# Reading a Protein Interface One Substitution at a Time

The target was the transcription regulator PadR N-terminal domain-containing protein from Candidatus Bathyarchaeota archaeon.

Target sequence: MRIKYRDSIVREVGERFVKAFLDVVVGLSLTGEKPVSGYSIIEHIYEVFNVLIAPSVLYPTLHSMLRRGLITKQMTSNRTGVYMLTPKGEAWLKEMVEALSNIRYSIALLTGDWEKTLKFTSIFSVLVPHNIEEETRVRHPMLTASKS

Starting binder sequence: DDFKDFLKKFKNFAKDLIELLRRYKGEEDSEFFKELKEDAIYLIAAYLNLARKYGIDAKKEAEKLFKELSKIFNS

Structure prediction before any mutation:
């Protein structure tokens, strides 16, 4: 009971974050070198955030990102649509991730307490620039750590 | 531009967080709820500082967020 409220709030914050920043979250799913299907994007979001995004929510976001020139779509031989970032999309994503890192840094500076910011940083740790993530403080995303 | 769009999304996220705090107000011990209220204050301040860093005037929006939060804070 006691832990249930804290975990519920953290989960709801994650859901609100994913929905509010869905284009950024999609962009992060596309940072690999190979194109990714819509289904794989849904799986990645579920694995990282424990949030299930319906195709009816995801595909309008993908369509918007296509119109903005942030991603491209290719069809496989199986007629499956796969997506990847354009150079414009990579630059845009880098700027969005840096802006999110600045918010996290600002919160830590104002509170003087890095541990306190971890309640909000489980999402931000996924979005922190690659080289900071390489310092291996997060073996698993904070969402998986919050489960344990 | 892209930063204005990002700040709008962040503002809406802060509004959602304040609403979550309102919903859970009567069901938490005071220590945990007090910590979340303080975090929300600093989140709004961080939003304002980030907006200023990018040359965007967010004073009125931050004041609206603080006003909404203060309704929870002063109960």

Structures and outcomes alike were computed, not measured: each substitution was judged by how a structure prediction model's view of the interface changed.

## 1. Glu28Asp

The first reference was the starting binder, and each mutant was compared with the best design so far. Glu28 sat in the loop between the binder's two helices, where it packed against the target's Tyr5. The substitution kept the negative charge but shortened the side chain.

Predicted binding was unchanged, and the reference stayed as it was. Asp28 held no steady contact with the target, while the binder's Leu36 gained packing on the target's Ile9. The lost loop contact probably counted for little.

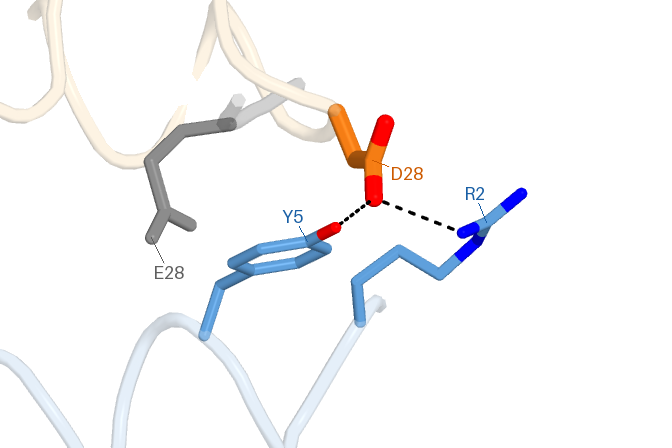
Close-up of Glu28Asp, with the old binder laid onto the new pose, showing the old side chain in gray, the new one in orange and target residues Arg2 and Tyr5 in blue. Here and below, any dashes link polar atoms that lie close in one sampled model; the discussion ignores those that don't recur across predictions.

## 2. Asp39Glu

Asp39, in the binder's second helix, only grazed the target's Phe120. Glutamate carries the same charge on a longer side chain.

The mutant ranked level with the reference, which was kept. Glu39 packed on the target's Phe120 and Ile123, and the binder's Leu36 again reached the target's Ile9. The extra contacts did not translate into a predicted gain, and nothing in them explains why.

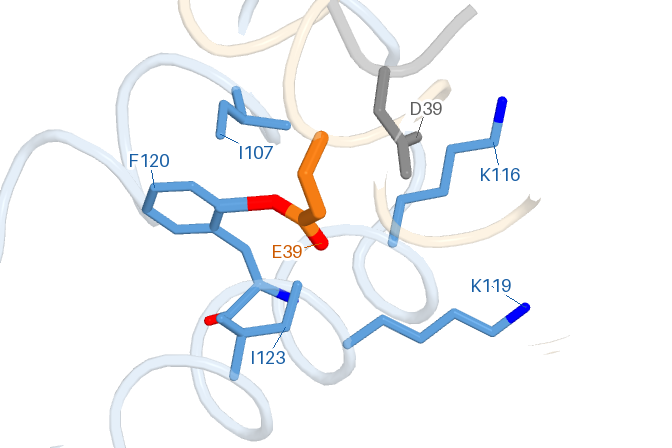
Close-up of Asp39Glu, with target residues Ile107, Lys116, Lys119, Phe120 and Ile123.

## 3. Asp2Tyr

Asp2 lay near the start of the binder's first helix. It packed on the target's Trp92 but also sat close to the target's Glu95, placing two negative charges near each other. Tyrosine replaced the acid with a large aromatic side chain.

This mutant was predicted to bind better, and it became the new reference. Tyr2 kept the packing on the target's Trp92 and added Glu95 and Met96. Removing the like charge and offering a broader aromatic surface likely both helped.

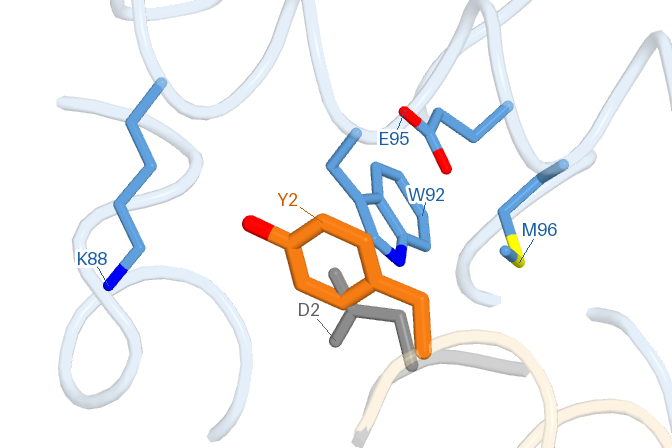
Close-up of Asp2Tyr, with target residues Lys88, Trp92, Glu95 and Met96.

## 4. Asp5Glu

Asp5, one helical turn further along the first helix, had a single notable neighbor on the target: Asp23, another negative charge. The substitution again lengthened an acid without changing its charge.

The mutant ranked higher than the reference and replaced it. Glu5 still sat near the target's Asp23, but now formed a salt bridge with Arg68, a hydrogen bond to Trp92 and packing on Met96. Elsewhere, the binder's Tyr54 lost its hydrogen bond to the target's Asn102. The longer side chain probably let the same charge reach a favorable partner.

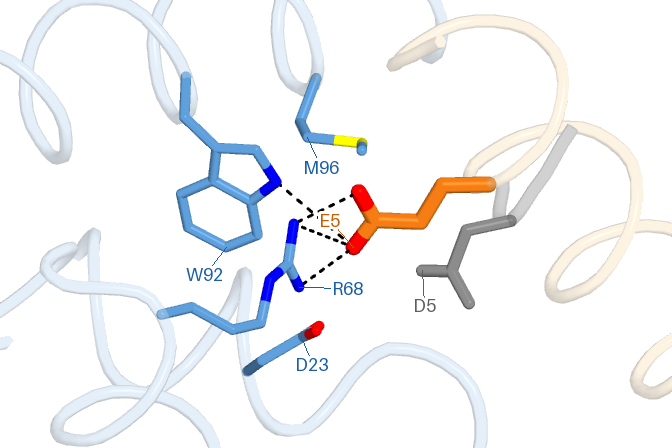
Close-up of Asp5Glu, with target residues Asp23, Arg68, Trp92 and Met96.

## 5. Phe10His

Phe10, in the first helix, packed on the target's Phe21 and Ile103, both hydrophobic. Histidine kept a ring, but a smaller and more polar one.

Predicted binding was sharply reduced, and the reference was retained. The model no longer placed the binder with confidence, so no new contacts could be read. A polar ring was probably a poor match for such a greasy patch.

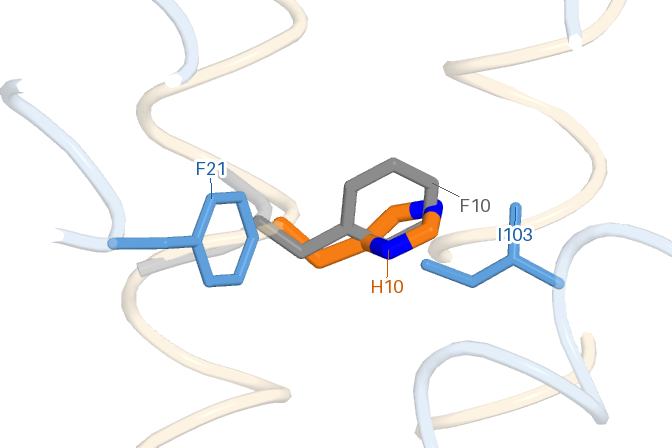
Close-up of Phe10His, with the variant laid onto the earlier design's pose and target residues Phe21 and Ile103 shown.

## 6. Leu20Ile, Phe32Glu, Asp39Glu and Tyr42Lys

Four substitutions were made together. Leu20, in the first helix, packed on the target's Glu12, Val13 and Arg16. In the second helix, Phe32 packed on the target's Arg6, Ile9 and Val10, Asp39 on Phe120, and Tyr42 on Thr111.

Taken together, they left predicted binding unchanged, so the reference stood. The binder shifted its pose. Ile20 kept Glu12 and Val13, Glu32 formed a salt bridge with the target's Arg6, Glu39 only brushed Ile103, and Lys42 held nothing steady. Glu5 lost its salt bridge with the target's Arg68, while Lys9 gained a hydrogen bond to the backbone of Ala20. Gains and losses may have offset one another, but their separate effects cannot be told apart.

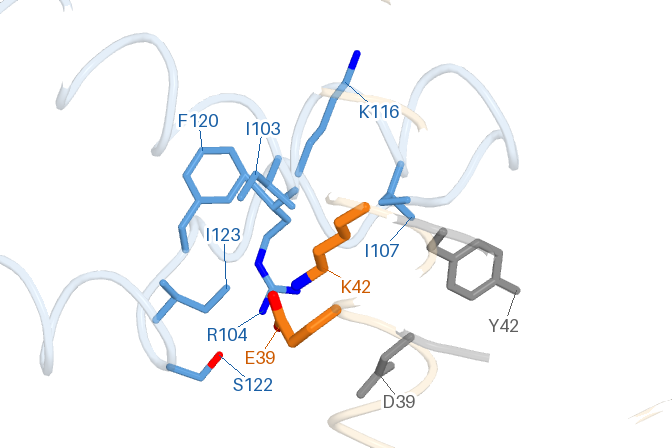
Close-up of Tyr42Lys and Asp39Glu, with target residues Ile103, Arg104, Ile107, Lys116, Phe120, Ser122 and Ile123.

## 7. Phe13Tyr, Phe32Leu, Tyr42Met and Leu50Asn

Phe13, in the first helix, packed on the target's Val13, Arg16, Phe17 and Phe21. The other three residues were in the second helix: Phe32 packed on the target's Arg6, Ile9 and Val10, Tyr42 on Thr111, and Leu50 on Ile103.

The combined mutant was expected to be a much weaker binder and was not carried forward. No confident placement remained from which to read contacts. Two of the changes added polarity at hydrophobic contacts, which may have hurt, but the combination does not show which substitution was responsible.

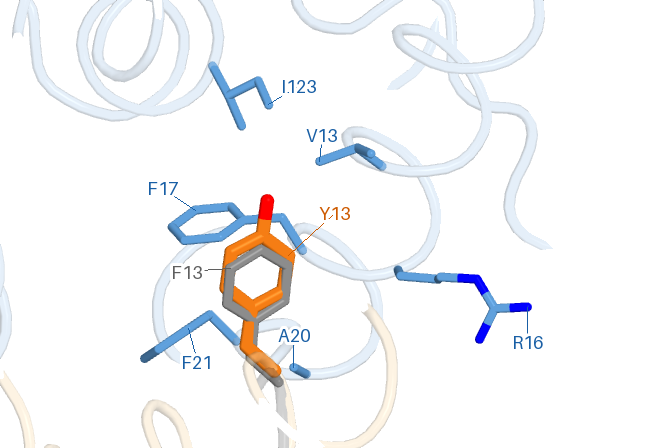
Close-up of Phe13Tyr, with the variant laid onto the earlier design's pose and target residues Val13, Arg16, Phe17, Ala20, Phe21 and Ile123 shown.

## 8. Phe13Met

Here position 13 was changed alone. The reference Phe13 still packed on the target's Val13, Arg16, Phe17 and Phe21. Methionine is also hydrophobic, but it is flexible and has no aromatic ring.

The mutant ranked far lower, and the reference remained in place. Again the model gave no reliable pose. Since one substitution was enough to cause this, the aromatic ring of Phe13 was probably important beside the target's two phenylalanines.

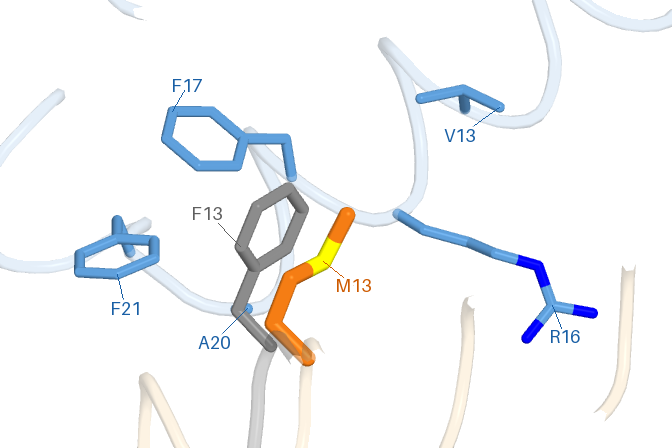
Close-up of Phe13Met, with target residues Val13, Arg16, Phe17, Ala20 and Phe21.

## 9. Glu5Ile

Glu5, introduced earlier, formed a salt bridge with the target's Arg68, hydrogen-bonded to Trp92 and packed on Met96, despite lying near the negative Asp23. Isoleucine removed both the charge and the hydrogen-bonding groups.

Predicted binding was greatly reduced, and Glu5 was kept. Ile5 held no steady contact with the target. The binder's Lys9 gained a hydrogen bond to the backbone of the target's Ala20, evidently too little to compensate. Losing the charged partner for Arg68 was the likely cost.

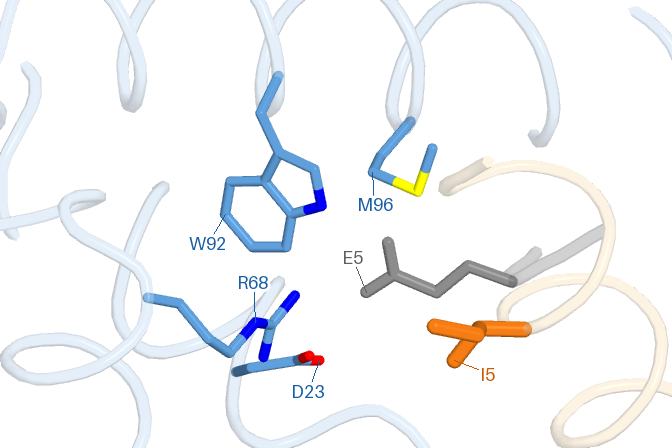
Close-up of Glu5Ile, with target residues Asp23, Arg68, Trp92 and Met96.

## 10. Glu35Gln

Glu35, in the second helix, formed a salt bridge with the target's Lys119. Glutamine is nearly the same size and still polar, but uncharged.

The mutant was expected to be a weaker binder, so the reference did not change. Gln35 packed on the target's Phe120 instead. The binder's Leu36 gained packing on Val13 and Ala46 on Ile103, while Leu43 lost Phe120. The missing salt bridge was probably the main penalty, since these gains did not rescue the ranking.

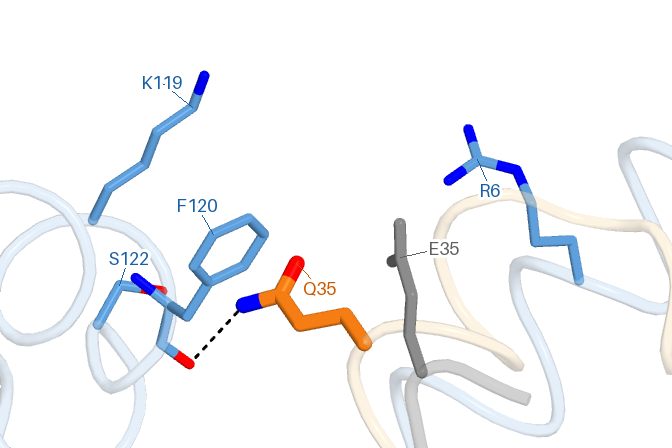
Close-up of Glu35Gln, with target residues Arg6, Lys119, Phe120 and Ser122.

## 11. Tyr24Met

Tyr24, near the end of the first helix, packed on the target's Tyr5 and Ile9. Methionine kept a sizable hydrophobic side chain but lost the ring and its hydroxyl.

This mutant ranked lower, and Tyr24 stayed. Met24 packed on the same two target residues, and the binder's Tyr54 even gained a hydrogen bond to the target's Asn102. The contacts therefore do not explain the drop; loss of aromatic character is one possibility.

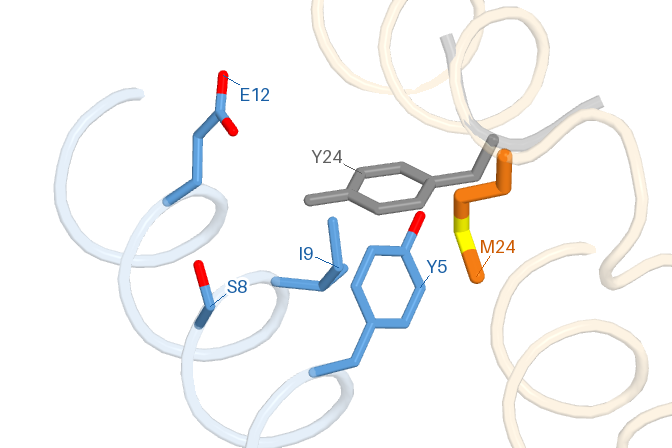
Close-up of Tyr24Met, with target residues Tyr5, Ser8, Ile9 and Glu12.

## 12. Tyr42Leu

Tyr42, in the second helix, packed on the target's Thr111. Leucine was smaller and fully nonpolar.

The mutant was predicted to bind better and became the new reference. Leu42 packed on both Leu110 and Thr111 of the target. Nearby, the binder's Leu43 gained Leu118 and Ala46 gained Ile103; in the loop, Glu28 gained Tyr5, while Phe32 lost Ile9. A compact nonpolar side chain probably suited the target's Leu110 better.

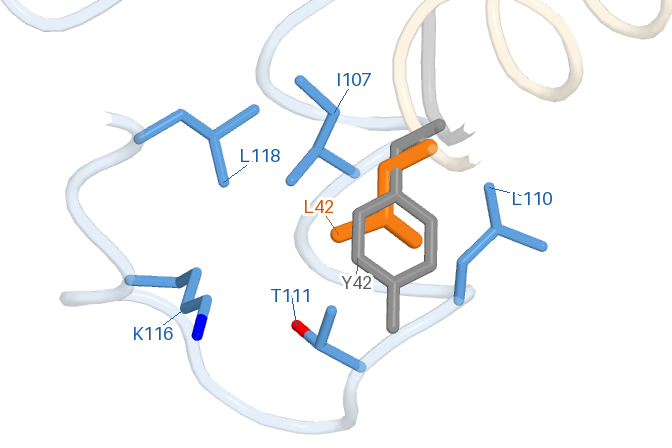
Close-up of Tyr42Leu, with target residues Ile107, Leu110, Thr111, Lys116 and Leu118.

## 13. Asp39Glu

This substitution was now tested on the updated reference. There, Asp39 did more than before: it packed on the target's Leu118 and Phe120 and hydrogen-bonded to the backbone of Lys119.

Predicted binding was once more unchanged, and Asp39 remained in the reference. Glu39 also packed on the target's Lys119 and added a hydrogen bond to the backbone of Phe120. Meanwhile, the binder's Phe13 lost its packing on the target's Phe21, which may have canceled the local gain.

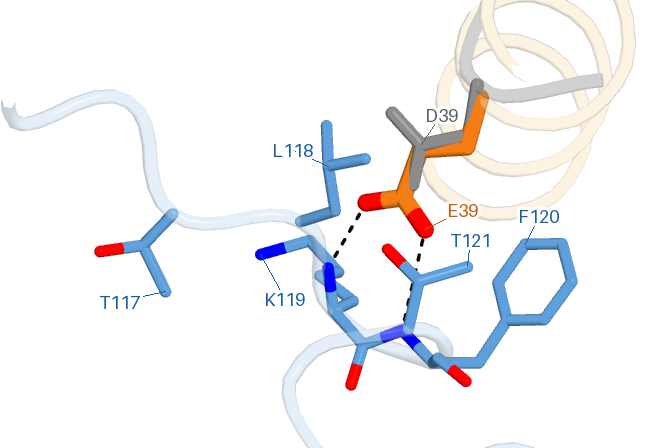
Close-up of Asp39Glu, with target residues Thr117, Leu118, Lys119, Phe120 and Thr121.

## 14. Leu20Val, Leu21Ile, Glu27Lys and Asp39Glu

In the first helix, Leu20 packed on the target's Glu12, Val13 and Arg16, and Leu21 on Phe120. Glu27, in the loop, only skimmed Tyr5. Asp39, in the second helix, packed on Leu118 and Phe120 and hydrogen-bonded to the backbone of Lys119.

The four-part mutant ranked higher than the reference, and all four substitutions were carried forward. Val20 kept the target's Glu12 and Arg16, whereas Ile21 and Lys27 held no steady contact. Glu39 packed on Leu118, Lys119 and Phe120 and hydrogen-bonded to the backbones of the last two. The binder's Phe13 gained Thr121, and Phe32 gained Ile9 and Phe120. Asp39Glu alone had made no difference on this same reference, so the gain depended on at least one of the others, though which one is unknown.

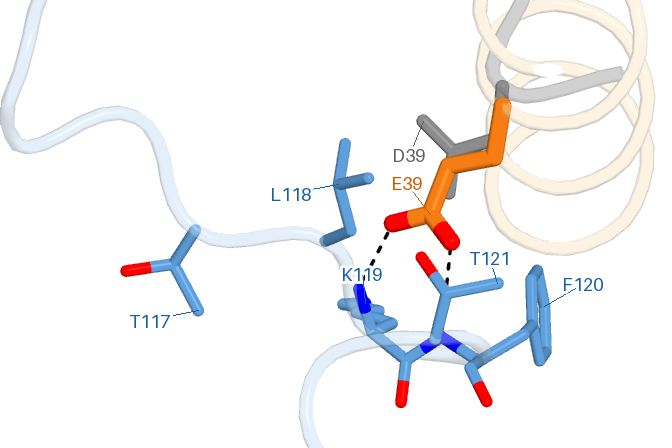
Close-up of Asp39Glu, with target residues Thr117, Leu118, Lys119, Phe120 and Thr121.

## 15. Ala58Leu

Ala58 lay in a loop beyond the second helix and had no steady contact with the target. Leucine offered a larger hydrophobic side chain.

The mutant ranked about level, and the reference was kept. Leu58 found no steady contact either, although the binder's Lys53 lost its hydrogen bond to the target's Asn102. Position 58 probably sat too far from the target for extra size to matter.

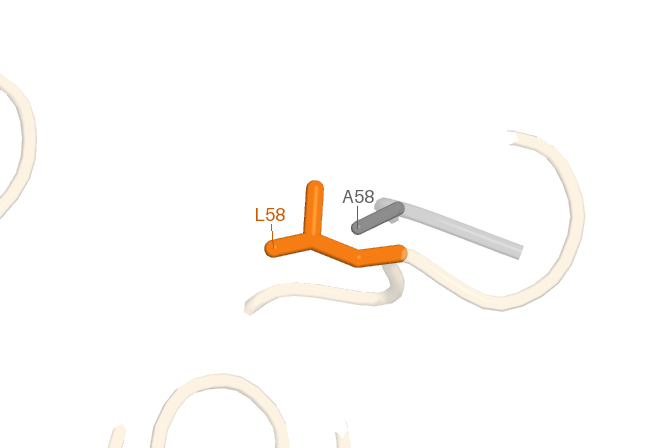
Close-up of Ala58Leu, where no target residue is close enough to be drawn.

## 16. Glu5Trp

Glu5 still formed its salt bridge with the target's Arg68, its hydrogen bond to Trp92 and its packing on Met96. Tryptophan exchanged the acid for a bulky, uncharged aromatic side chain.

Predicted binding was much reduced, and the reference stood. Trp5 packed on the target's Asp23, and the binder shifted. Phe3 gained Glu95, but Phe6 lost Ile103, Phe13 lost Thr121 and Phe32 lost Phe120. As with isoleucine, the lost charge at position 5 probably mattered, and the added bulk may have, too.

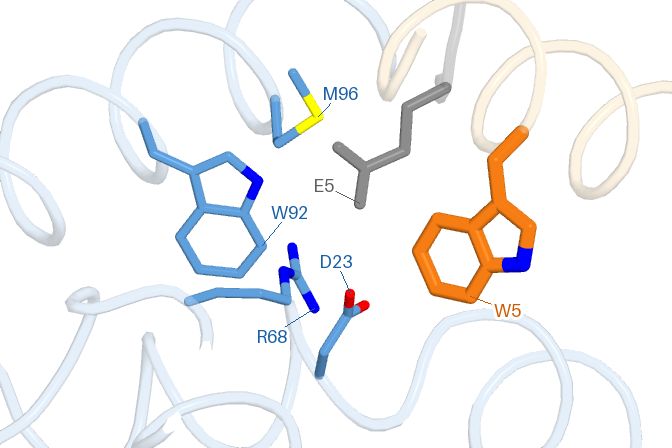
Close-up of Glu5Trp, with target residues Asp23, Arg68, Trp92 and Met96.

## 17. Phe6Leu, Glu35Trp, Glu39Arg and Leu42Ile

Phe6, in the first helix, packed on the target's Phe21, Met96, Ala99, Leu100 and Ile103. In the second helix, Glu35 packed on and formed a salt bridge with Lys119, Glu39 packed on Leu118, Lys119 and Phe120 with hydrogen bonds to the backbones of the last two, and Leu42 packed on Leu110 and Thr111.

The mutant was expected to bind far more weakly and was not adopted. Leu6 lost only Ile103 from its set, but Trp35, Arg39 and Ile42 all lacked steady contact. Replacing two acids near the target's Lys119, one of them with a positive charge, was probably unfavorable, though the individual effects remain mixed.

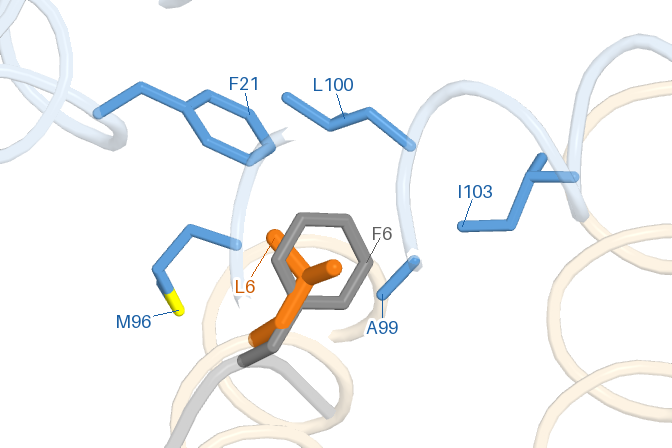
Close-up of Phe6Leu, with target residues Phe21, Met96, Ala99, Leu100 and Ile103.

## 18. Asn12Thr

Asn12, in the first helix, had no steady contact with the target. Threonine is slightly smaller and still polar.

Predicted binding was unchanged, so Asn12 stayed. Thr12 made only a marginal contact with the target's Ala20, probably too slight to influence the ranking.

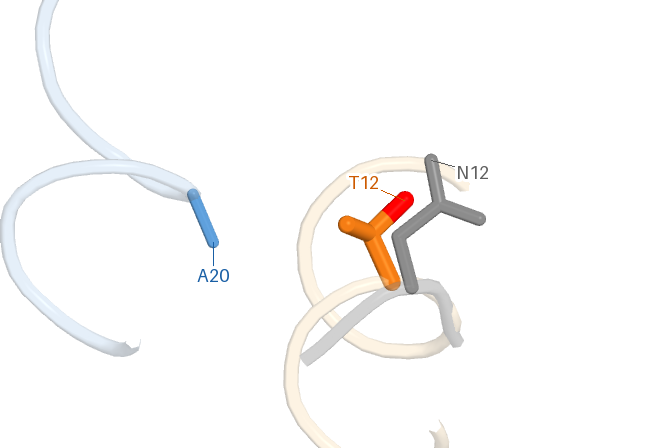
Close-up of Asn12Thr, with target residue Ala20.

## 19. Phe6Ile, Lys9Asn, Glu28Tyr and Lys53Val

In the first helix, Phe6 packed on the target's Phe21, Met96, Ala99, Leu100 and Ile103, while Lys9 packed on Phe21 and formed a salt bridge with Asp23. Glu28, in the loop, packed on Arg6. Lys53, in the second helix, packed on and hydrogen-bonded to Asn102.

The mutant ranked far lower, and the reference was retained. No confident pose survived for comparison. Loss of the positive charge opposite the target's Asp23 may have contributed, but the four effects cannot be separated.

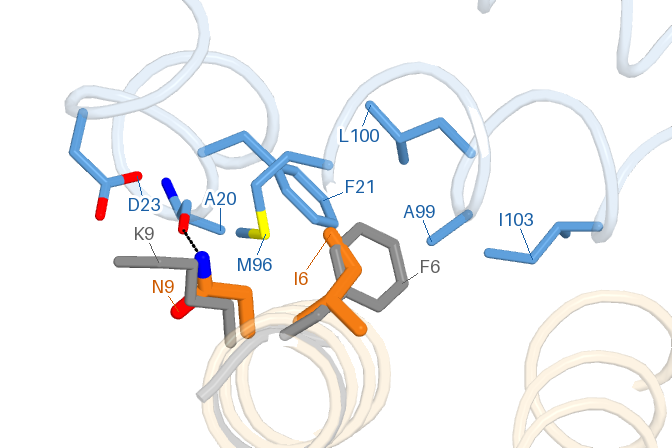
Close-up of Phe6Ile and Lys9Asn, with target residues Ala20, Phe21, Asp23, Met96, Ala99, Leu100 and Ile103.

## The best design

The best design was the reference set by the fourteenth mutant. It carried Asp2Tyr, Asp5Glu, Leu20Val, Leu21Ile, Glu27Lys, Asp39Glu and Tyr42Leu, and its predicted binding was far better than that of the starting binder.

Final binder sequence: DYFKEFLKKFKNFAKDLIEVIRRYKGKEDSEFFKELKEEAILLIAAYLNLARKYGIDAKKEAEKLFKELSKIFNS

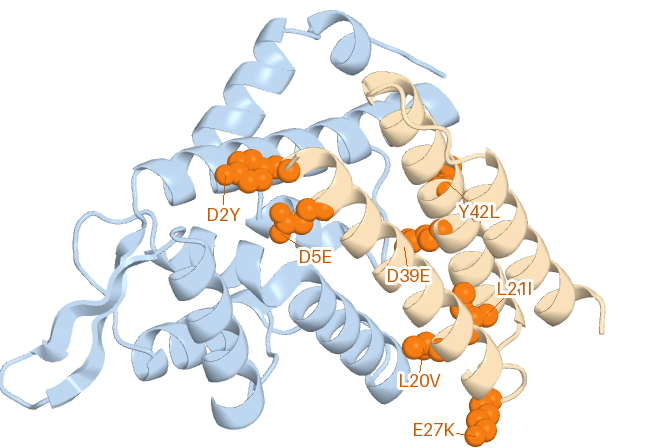
The whole final complex, with the target in pale blue, the binder in pale orange and the side chains that differ from the start as orange spheres.

## What this target wants from a binder

The predictions favor an aromatic, hydrophobic face on the first helix. Phe10 and Phe13 met the target's Phe21 and its neighbors, and neither histidine at 10 nor methionine at 13 was tolerated. Phe6 covered the same region, but its replacements were tested only in combinations, so its own importance is likely rather than shown. Tyrosine was favored at position 2, beside the target's Trp92, and over methionine at position 24.

Charge needs careful placement. Position 5 favored glutamate: aspartate ranked lower, and isoleucine and tryptophan much lower, consistent with a need to reach the target's Arg68. Position 35 favored glutamate over glutamine, opposite Lys119. Lys9 faced Asp23 and is sensibly kept, although it was never tested alone.

On the second helix, position 42 favored leucine over tyrosine, next to the target's Leu110 and Thr111. Position 39 accepted aspartate or glutamate about equally when changed alone; arginine there appeared only in a failed combination. Positions 12 and 58, and the shortening of Glu28 to aspartate, made little difference.

The predictions therefore advise against placing polar rings in the Phe21 patch, removing the acids that face Arg68 and Lys119, or expecting every added contact to improve binding.